Biochemist: The target is a Thoeris anti-defense 2-like domain-containing protein from Bacilli: MNIREAIDIALPKGKAITRKEWQKEERMLWIIPTNTSACMILLSNREPVERKLLLGWQPTAEDLQADDWVTY

The starting antibody Fv, numbered sequentially along each chain, is: VH: EVQLVESGGGLVQPGGSLRLSCAASGFTFDFALTHWVRQAPGKGLEWVAYILPRFGVISYADSVKGRFTISADTSKNTAYLQMNSLRAEDTAVYYCARINLGQLLGIKTEENLDEDYWGQGTLVTVSS VL: DIQMTQSPSSLSASVGDRVTITCRASQSINDLLAWYQQKPGKAPKLLIYSASSLYSGVPSRFSGSRSGTDFTLTISSLQPEDFATYYCQQFYNGILTFGQGTKVEIK

Structural biologist: All structures and changes in binding here come from computation, not measurement.

Biochemist: The first step is heavy F55D, G56L and E111N. Heavy F55 rests against target A16, W30, L43 and Y72. What happens?

Structural biologist: It comes out far behind in the prediction, with no reliable pose. A charge probably suits that hydrophobic patch poorly, though the other substitutions may contribute. We keep the starting design.

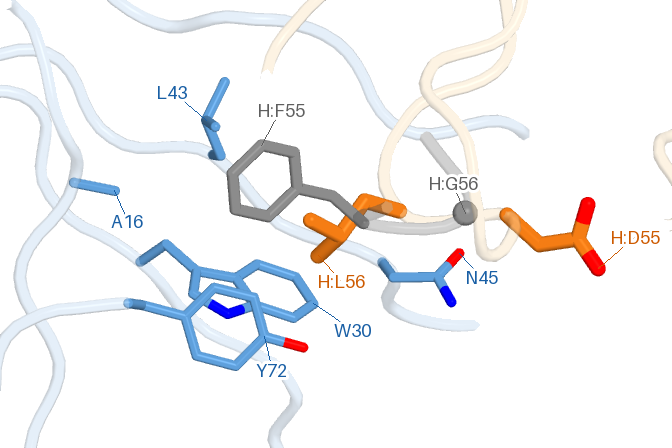
Heavy F55D and G56L overlaid on the earlier pose near target W30, L43 and Y72, with old side chains gray, new ones orange and target residues blue. Dashes in these pictures mark polar contacts in a single prediction; the text follows the consensus of the predictions, so the two can differ.

Biochemist: What about heavy F31D, R54F and E110Q? The originals touch target K15 and A16, Y72, and P12, respectively.

Structural biologist: The prediction is essentially unchanged, so the start stays. Aspartate forms a salt bridge with target K15 and phenylalanine adds W30, but the backbone hydrogen bond to P12 disappears. Gains and losses may cancel.

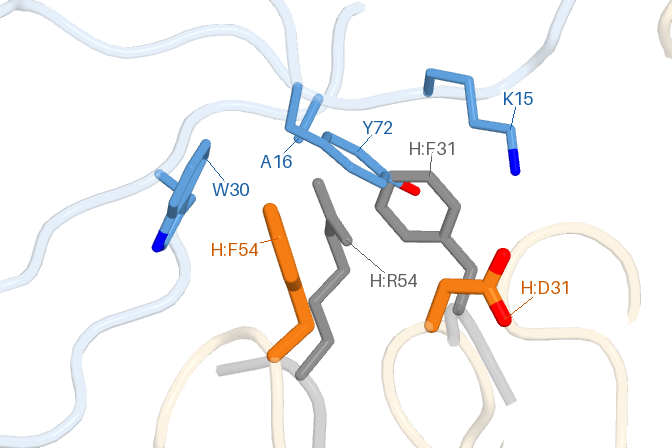
Heavy F31D and R54F with target K15, A16, W30 and Y72.

Biochemist: And heavy F31M and Q103L with light G94A? The phenylalanine meets target K15 and A16, and the glycine grazes L53.

Structural biologist: This outperforms the start in silico, becoming the best design so far, which we build on. Methionine reaches target I32 and alanine meets L53, while leucine has no lasting contact. New hydrophobic packing plausibly helps.

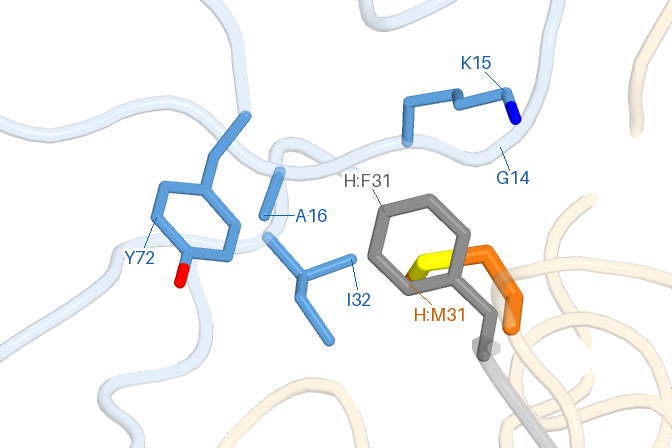
Heavy F31M with target K15, A16 and I32.

Biochemist: Next come heavy D30W and L113D with light Y92W. Heavy D30 has a salt bridge to target K15; the tyrosine contacts target L55.

Structural biologist: The predicted effect is negative. Light W92 retains target L55, but heavy W30 only brushes target A16 and Y72. Losing the charge pair is a likely cost.

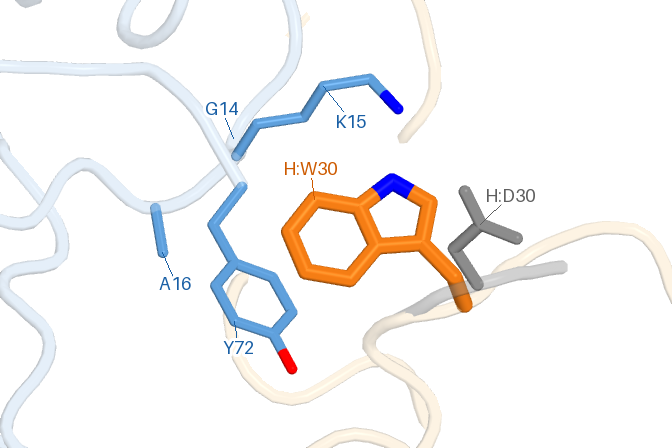
Heavy D30W with target K15, A16 and Y72.

Biochemist: How do heavy M31F, F55Y and S59G fare? Methionine touches target I32, phenylalanine covers the W30 patch, and serine skims V49.

Structural biologist: They underperform in silico. Heavy F31 trades target I32 for K15, while tyrosine keeps the patch and hydrogen-bonds to the target's Y72 backbone. Lost packing or hydroxyl burial may outweigh that bond.

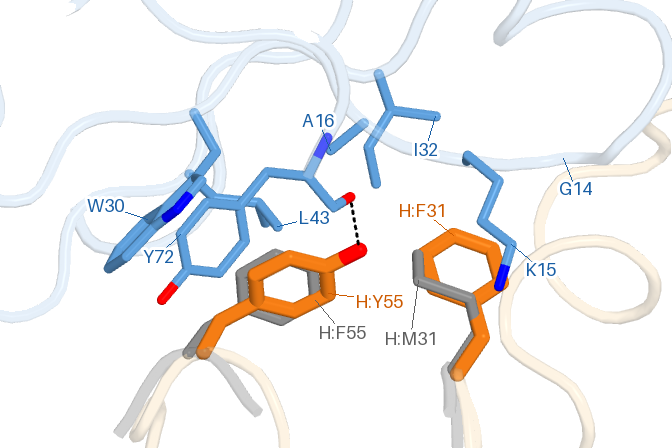
Heavy F55Y and M31F with target K15, W30, I32 and Y72.

Biochemist: And heavy G56V, S59A and E111Y? The first two positions graze target N45 and V49; glutamate lies against K13.

Structural biologist: That variant falls behind in the prediction. Tyrosine adds target P12 and the faint contacts persist, so the contacts don't explain the decline.

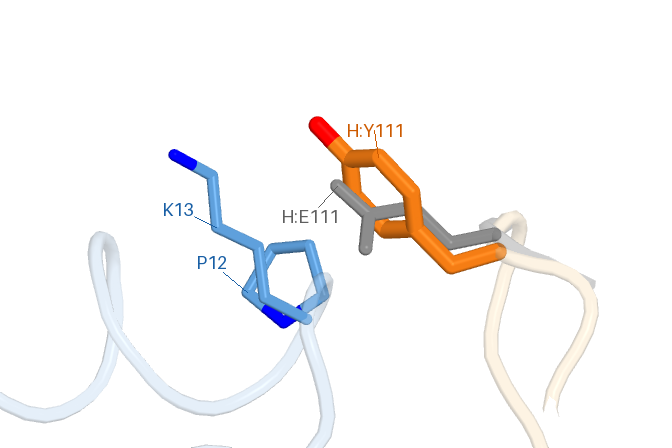
Heavy E111Y with target P12 and K13.

Biochemist: What of heavy S59V, G102L and L105W? Serine skims target V49, glycine has no stable partner, and leucine contacts I41.

Structural biologist: The predicted effect is positive, and all three carry forward. Tryptophan spans target I32, I41 and L53, the new leucine meets G14, and valine remains peripheral. Broader hydrophobic coverage probably contributes.

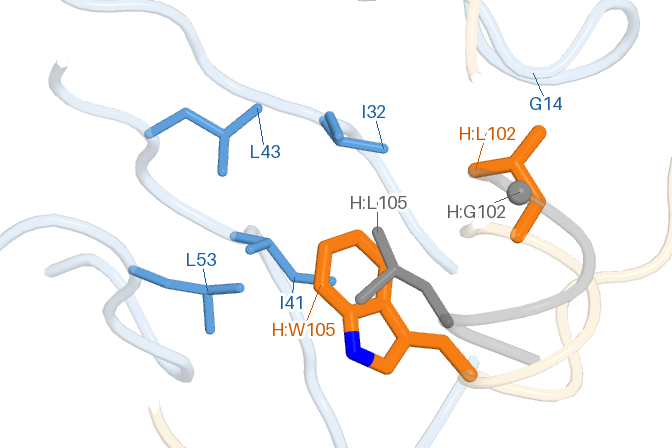
Heavy L105W and G102L with target G14, I32, I41 and L53.

Biochemist: Then heavy T109Y and E110R? Threonine touches target K13, and glutamate shares a backbone hydrogen bond with P12.

Structural biologist: In silico, the pair underperforms the best design so far. Tyrosine adds target G14, but arginine lets go of P12, and heavy W105 loses target I32. Either loss could matter.

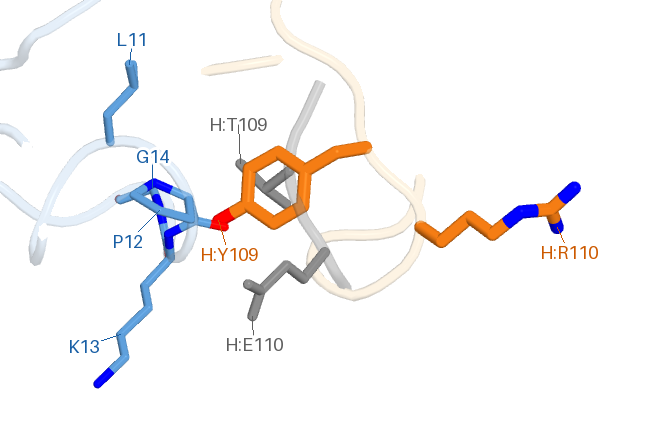
Heavy T109Y and E110R with target P12, K13 and G14.

Biochemist: Consider heavy F55V and G56A with light Y92E. The old residues cover the target's W30 patch, graze N45 and contact L55.

Structural biologist: They come out behind in the prediction. The pose shifts, valine misses target A16 and L43, and glutamate leaves L55. Removing aromatic rings likely leaves those nonpolar surfaces poorly covered.

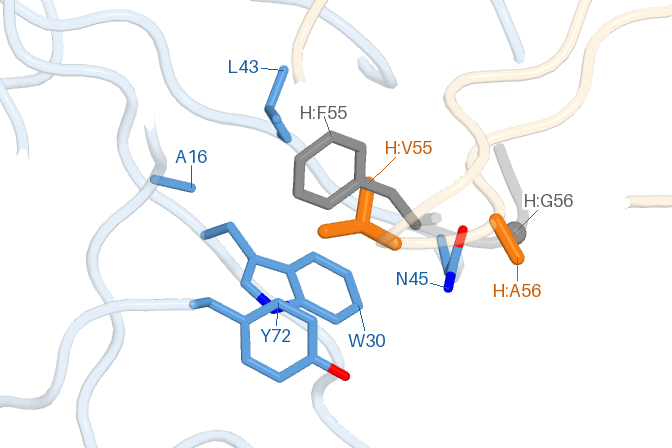
Heavy F55V and G56A with target A16, W30, L43 and N45.

Biochemist: How about heavy V57L with light N30I and L32I? Valine contacts target N45; both light residues skim target L55, and the asparagine also S37.

Structural biologist: This step comes out ahead in the prediction and is kept. Leucine meets target K52, while light I30 and I32 settle against target S37 and L55. A closer fit may explain it.

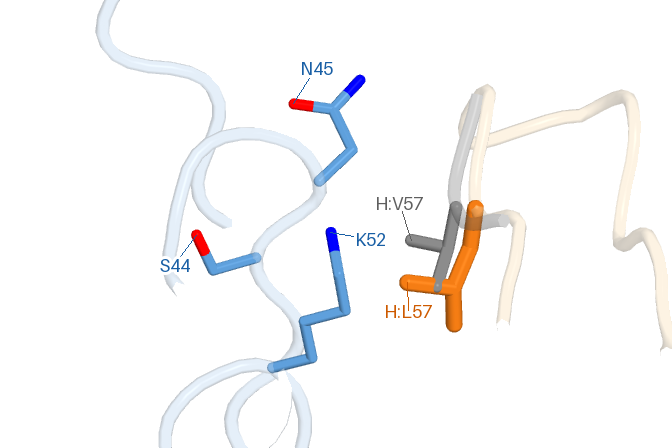
Heavy V57L with target S44, N45 and K52.

Biochemist: And heavy L102S and W105F with light D31N? The originals touch target G14, cover I41 and L53, and hydrogen-bond to S37.

Structural biologist: The predicted effect is roughly neutral, so none is adopted. Serine and asparagine make only faint contact, but phenylalanine covers target I41, L53 and L55. A smaller aromatic seems workable there.

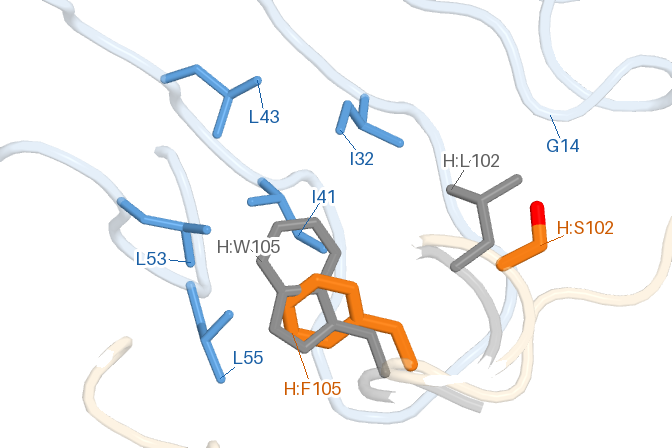
Heavy W105F and L102S with target G14, I41, L53 and L55.

Biochemist: Next are heavy F55T, T109D and E110L, replacing residues on the target's W30 patch, K13 and P12.

Structural biologist: They underperform severely in silico, and no dependable pose emerges. Threonine is probably too small and polar for the patch, though its effect isn't isolated.

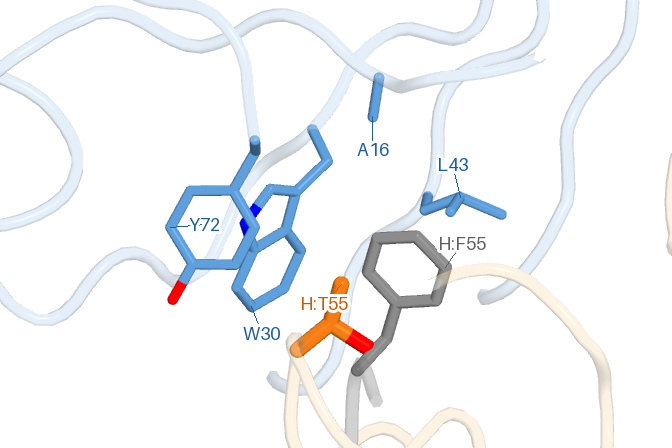
Heavy F55T with target A16, W30, L43 and Y72.

Biochemist: What about heavy R54N with light Y92L and N93S? Arginine packs and hydrogen-bonds with target Y72, tyrosine contacts L55, and asparagine grazes L53.

Structural biologist: The prediction puts this behind. Heavy N54 keeps only its backbone bond to target Y72, leucine merely brushes L53 and L55, and serine loses touch. The shorter side chains apparently lack reach.

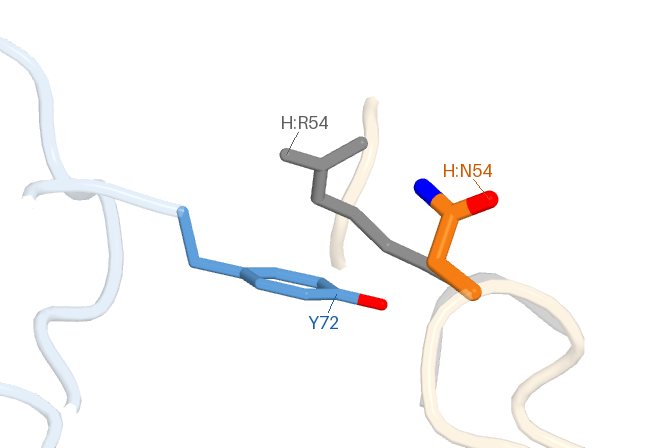
Heavy R54N with target Y72.

Biochemist: And heavy W105L with light I30G? Tryptophan covers target I41 and L53; isoleucine meets S37.

Structural biologist: Their predicted effect is negative. Leucine scarcely reaches that hydrophobic pair, glycine has no partner, and light D31 loses its hydrogen bond to target S37. Lost bulk at either position could be responsible.

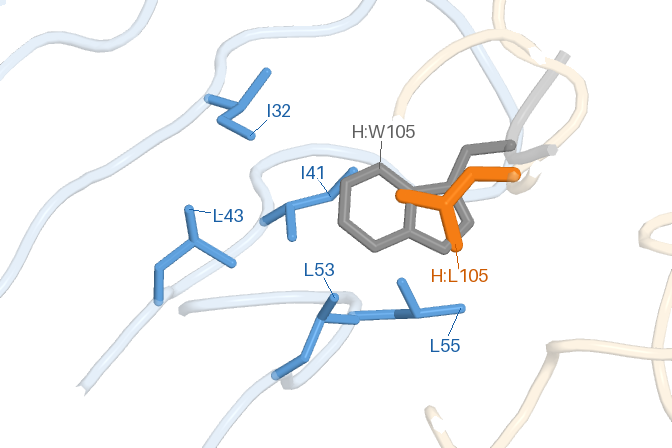
Heavy W105L with target I32, I41 and L53.

Biochemist: Heavy G56S, I58M and G106V replace residues that just graze target N45, K52 and T36. What follows?

Structural biologist: The variant underperforms in silico. Valine has no lasting contact and the other two stay marginal, while heavy R54 loses its hydrogen bonds to target Y72 and heavy I107 leaves target T34. The glycines may permit loop shapes that position their neighbours.

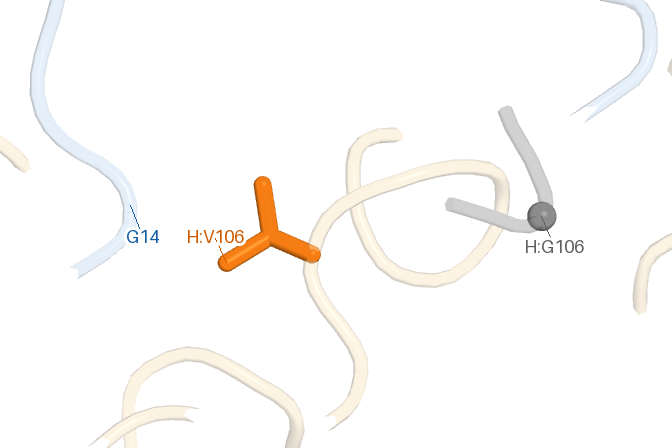
Heavy G106V near target G14, with the old binder overlaid on the new pose.

Biochemist: How about heavy F29S and A32Y? Neither original consistently touches the target.

Structural biologist: They outperform the best design so far in silico and are retained. Neither new residue makes lasting contact either, but heavy L57 gains target L43, S44 and N45, while heavy E110 loses its bond to target P12. The benefit may be indirect, through loop positioning.

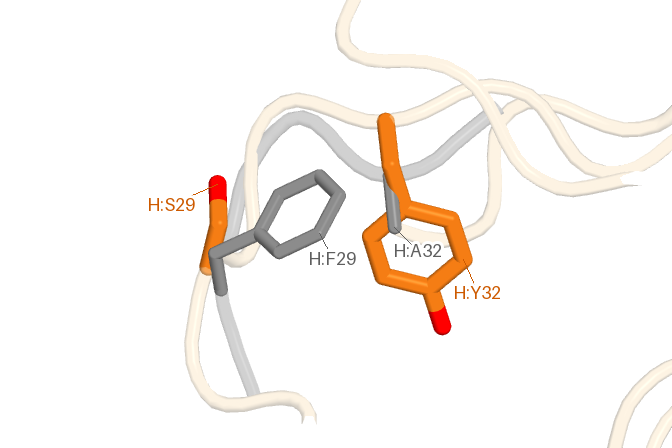
Heavy F29S and A32Y, with no target residue near enough to draw.

Biochemist: Then heavy F55Y and L57V with light I30N? The originals contact the target's W30 patch, L43 through N45 plus K52, and S37.

Structural biologist: The predicted effect is strongly negative. Tyrosine bonds to target Y72 but loses a backbone bond to N45, valine keeps only K52, and asparagine skims S37. Heavy R54 also nears the like-charged target K15. Thinner packing and repulsion may both contribute.

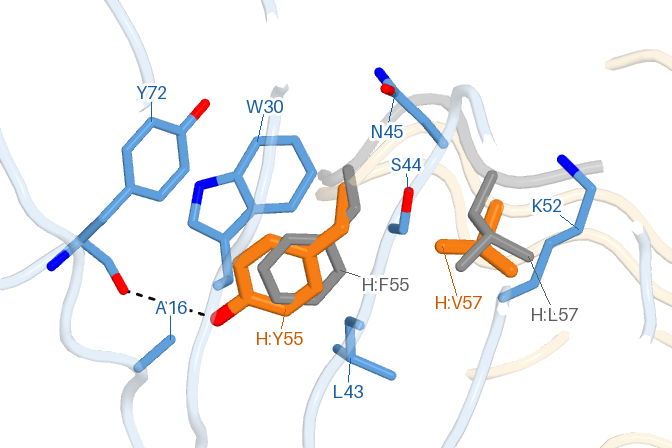
Heavy F55Y and L57V with target W30, L43, N45, K52 and Y72.

Biochemist: And heavy L57I, I107N and E110L? Leucine spans that same target stretch, isoleucine contacts T34, and glutamate grazes P12.

Structural biologist: They come out about level in the prediction and aren't kept. Heavy I57 preserves its predecessor's contacts, heavy N107 touches only lightly, and heavy L110 disengages. New contacts from heavy W105 to target T36 and A38 may compensate.

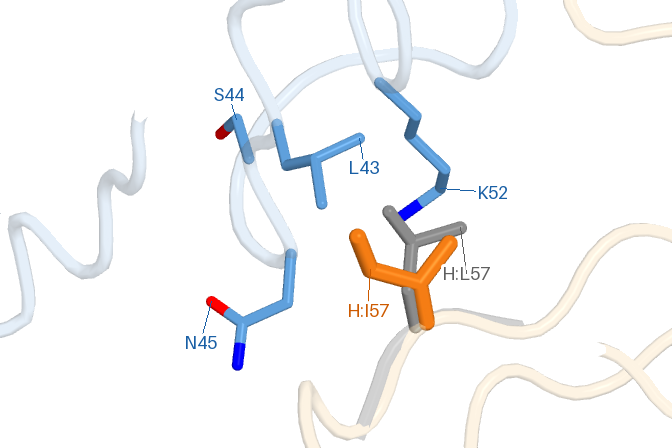
Heavy L57I with target L43, S44, N45 and K52.

Biochemist: Which design is best overall?

Structural biologist: The one combining heavy F29S, F31M, A32Y, V57L, S59V, G102L, Q103L and L105W with light N30I, L32I and G94A. It comes out far ahead of the start in the prediction, with a confidently modelled interface: VH: EVQLVESGGGLVQPGGSLRLSCAASGFTSDMYLTHWVRQAPGKGLEWVAYILPRFGLIVYADSVKGRFTISADTSKNTAYLQMNSLRAEDTAVYYCARINLLLLWGIKTEENLDEDYWGQGTLVTVSS VL: DIQMTQSPSSLSASVGDRVTITCRASQSIIDILAWYQQKPGKAPKLLIYSASSLYSGVPSRFSGSRSGTDFTLTISSLQPEDFATYYCQQFYNAILTFGQGTKVEIK

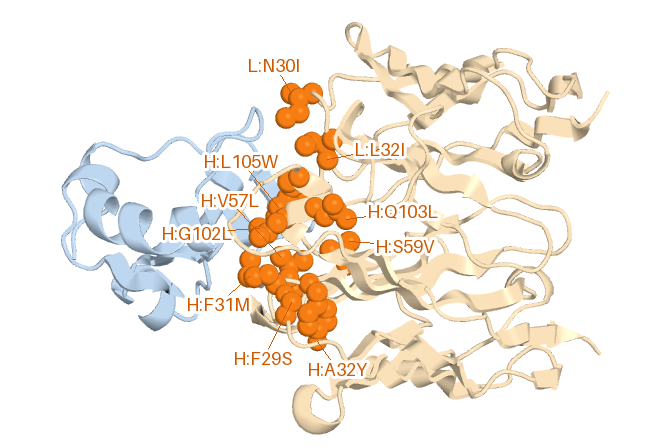
The final complex, with target pale blue, binder pale orange and substituted side chains as orange spheres.

Biochemist: So what does this target want from a binder?

Structural biologist: The predictions favor broad hydrophobic coverage, although grouped substitutions make individual credit uncertain. That means phenylalanine at heavy 55 on target A16, W30, L43 and Y72; an aromatic at heavy 105 over target I41 and L53; leucine or isoleucine at heavy 57 along target L43 through N45; and methionine at heavy 31 against target I32. Light I30, I32, F91 and Y92 extend the coverage over target S37, L53 and L55.

The favored polar partners are heavy D30 for target K15, heavy R54 for target Y72, and light D31 for target S37. The predictions argue against replacing heavy F55, even with tyrosine, or heavy G56 or light Y92, and against trading large packing residues for ones too short to reach.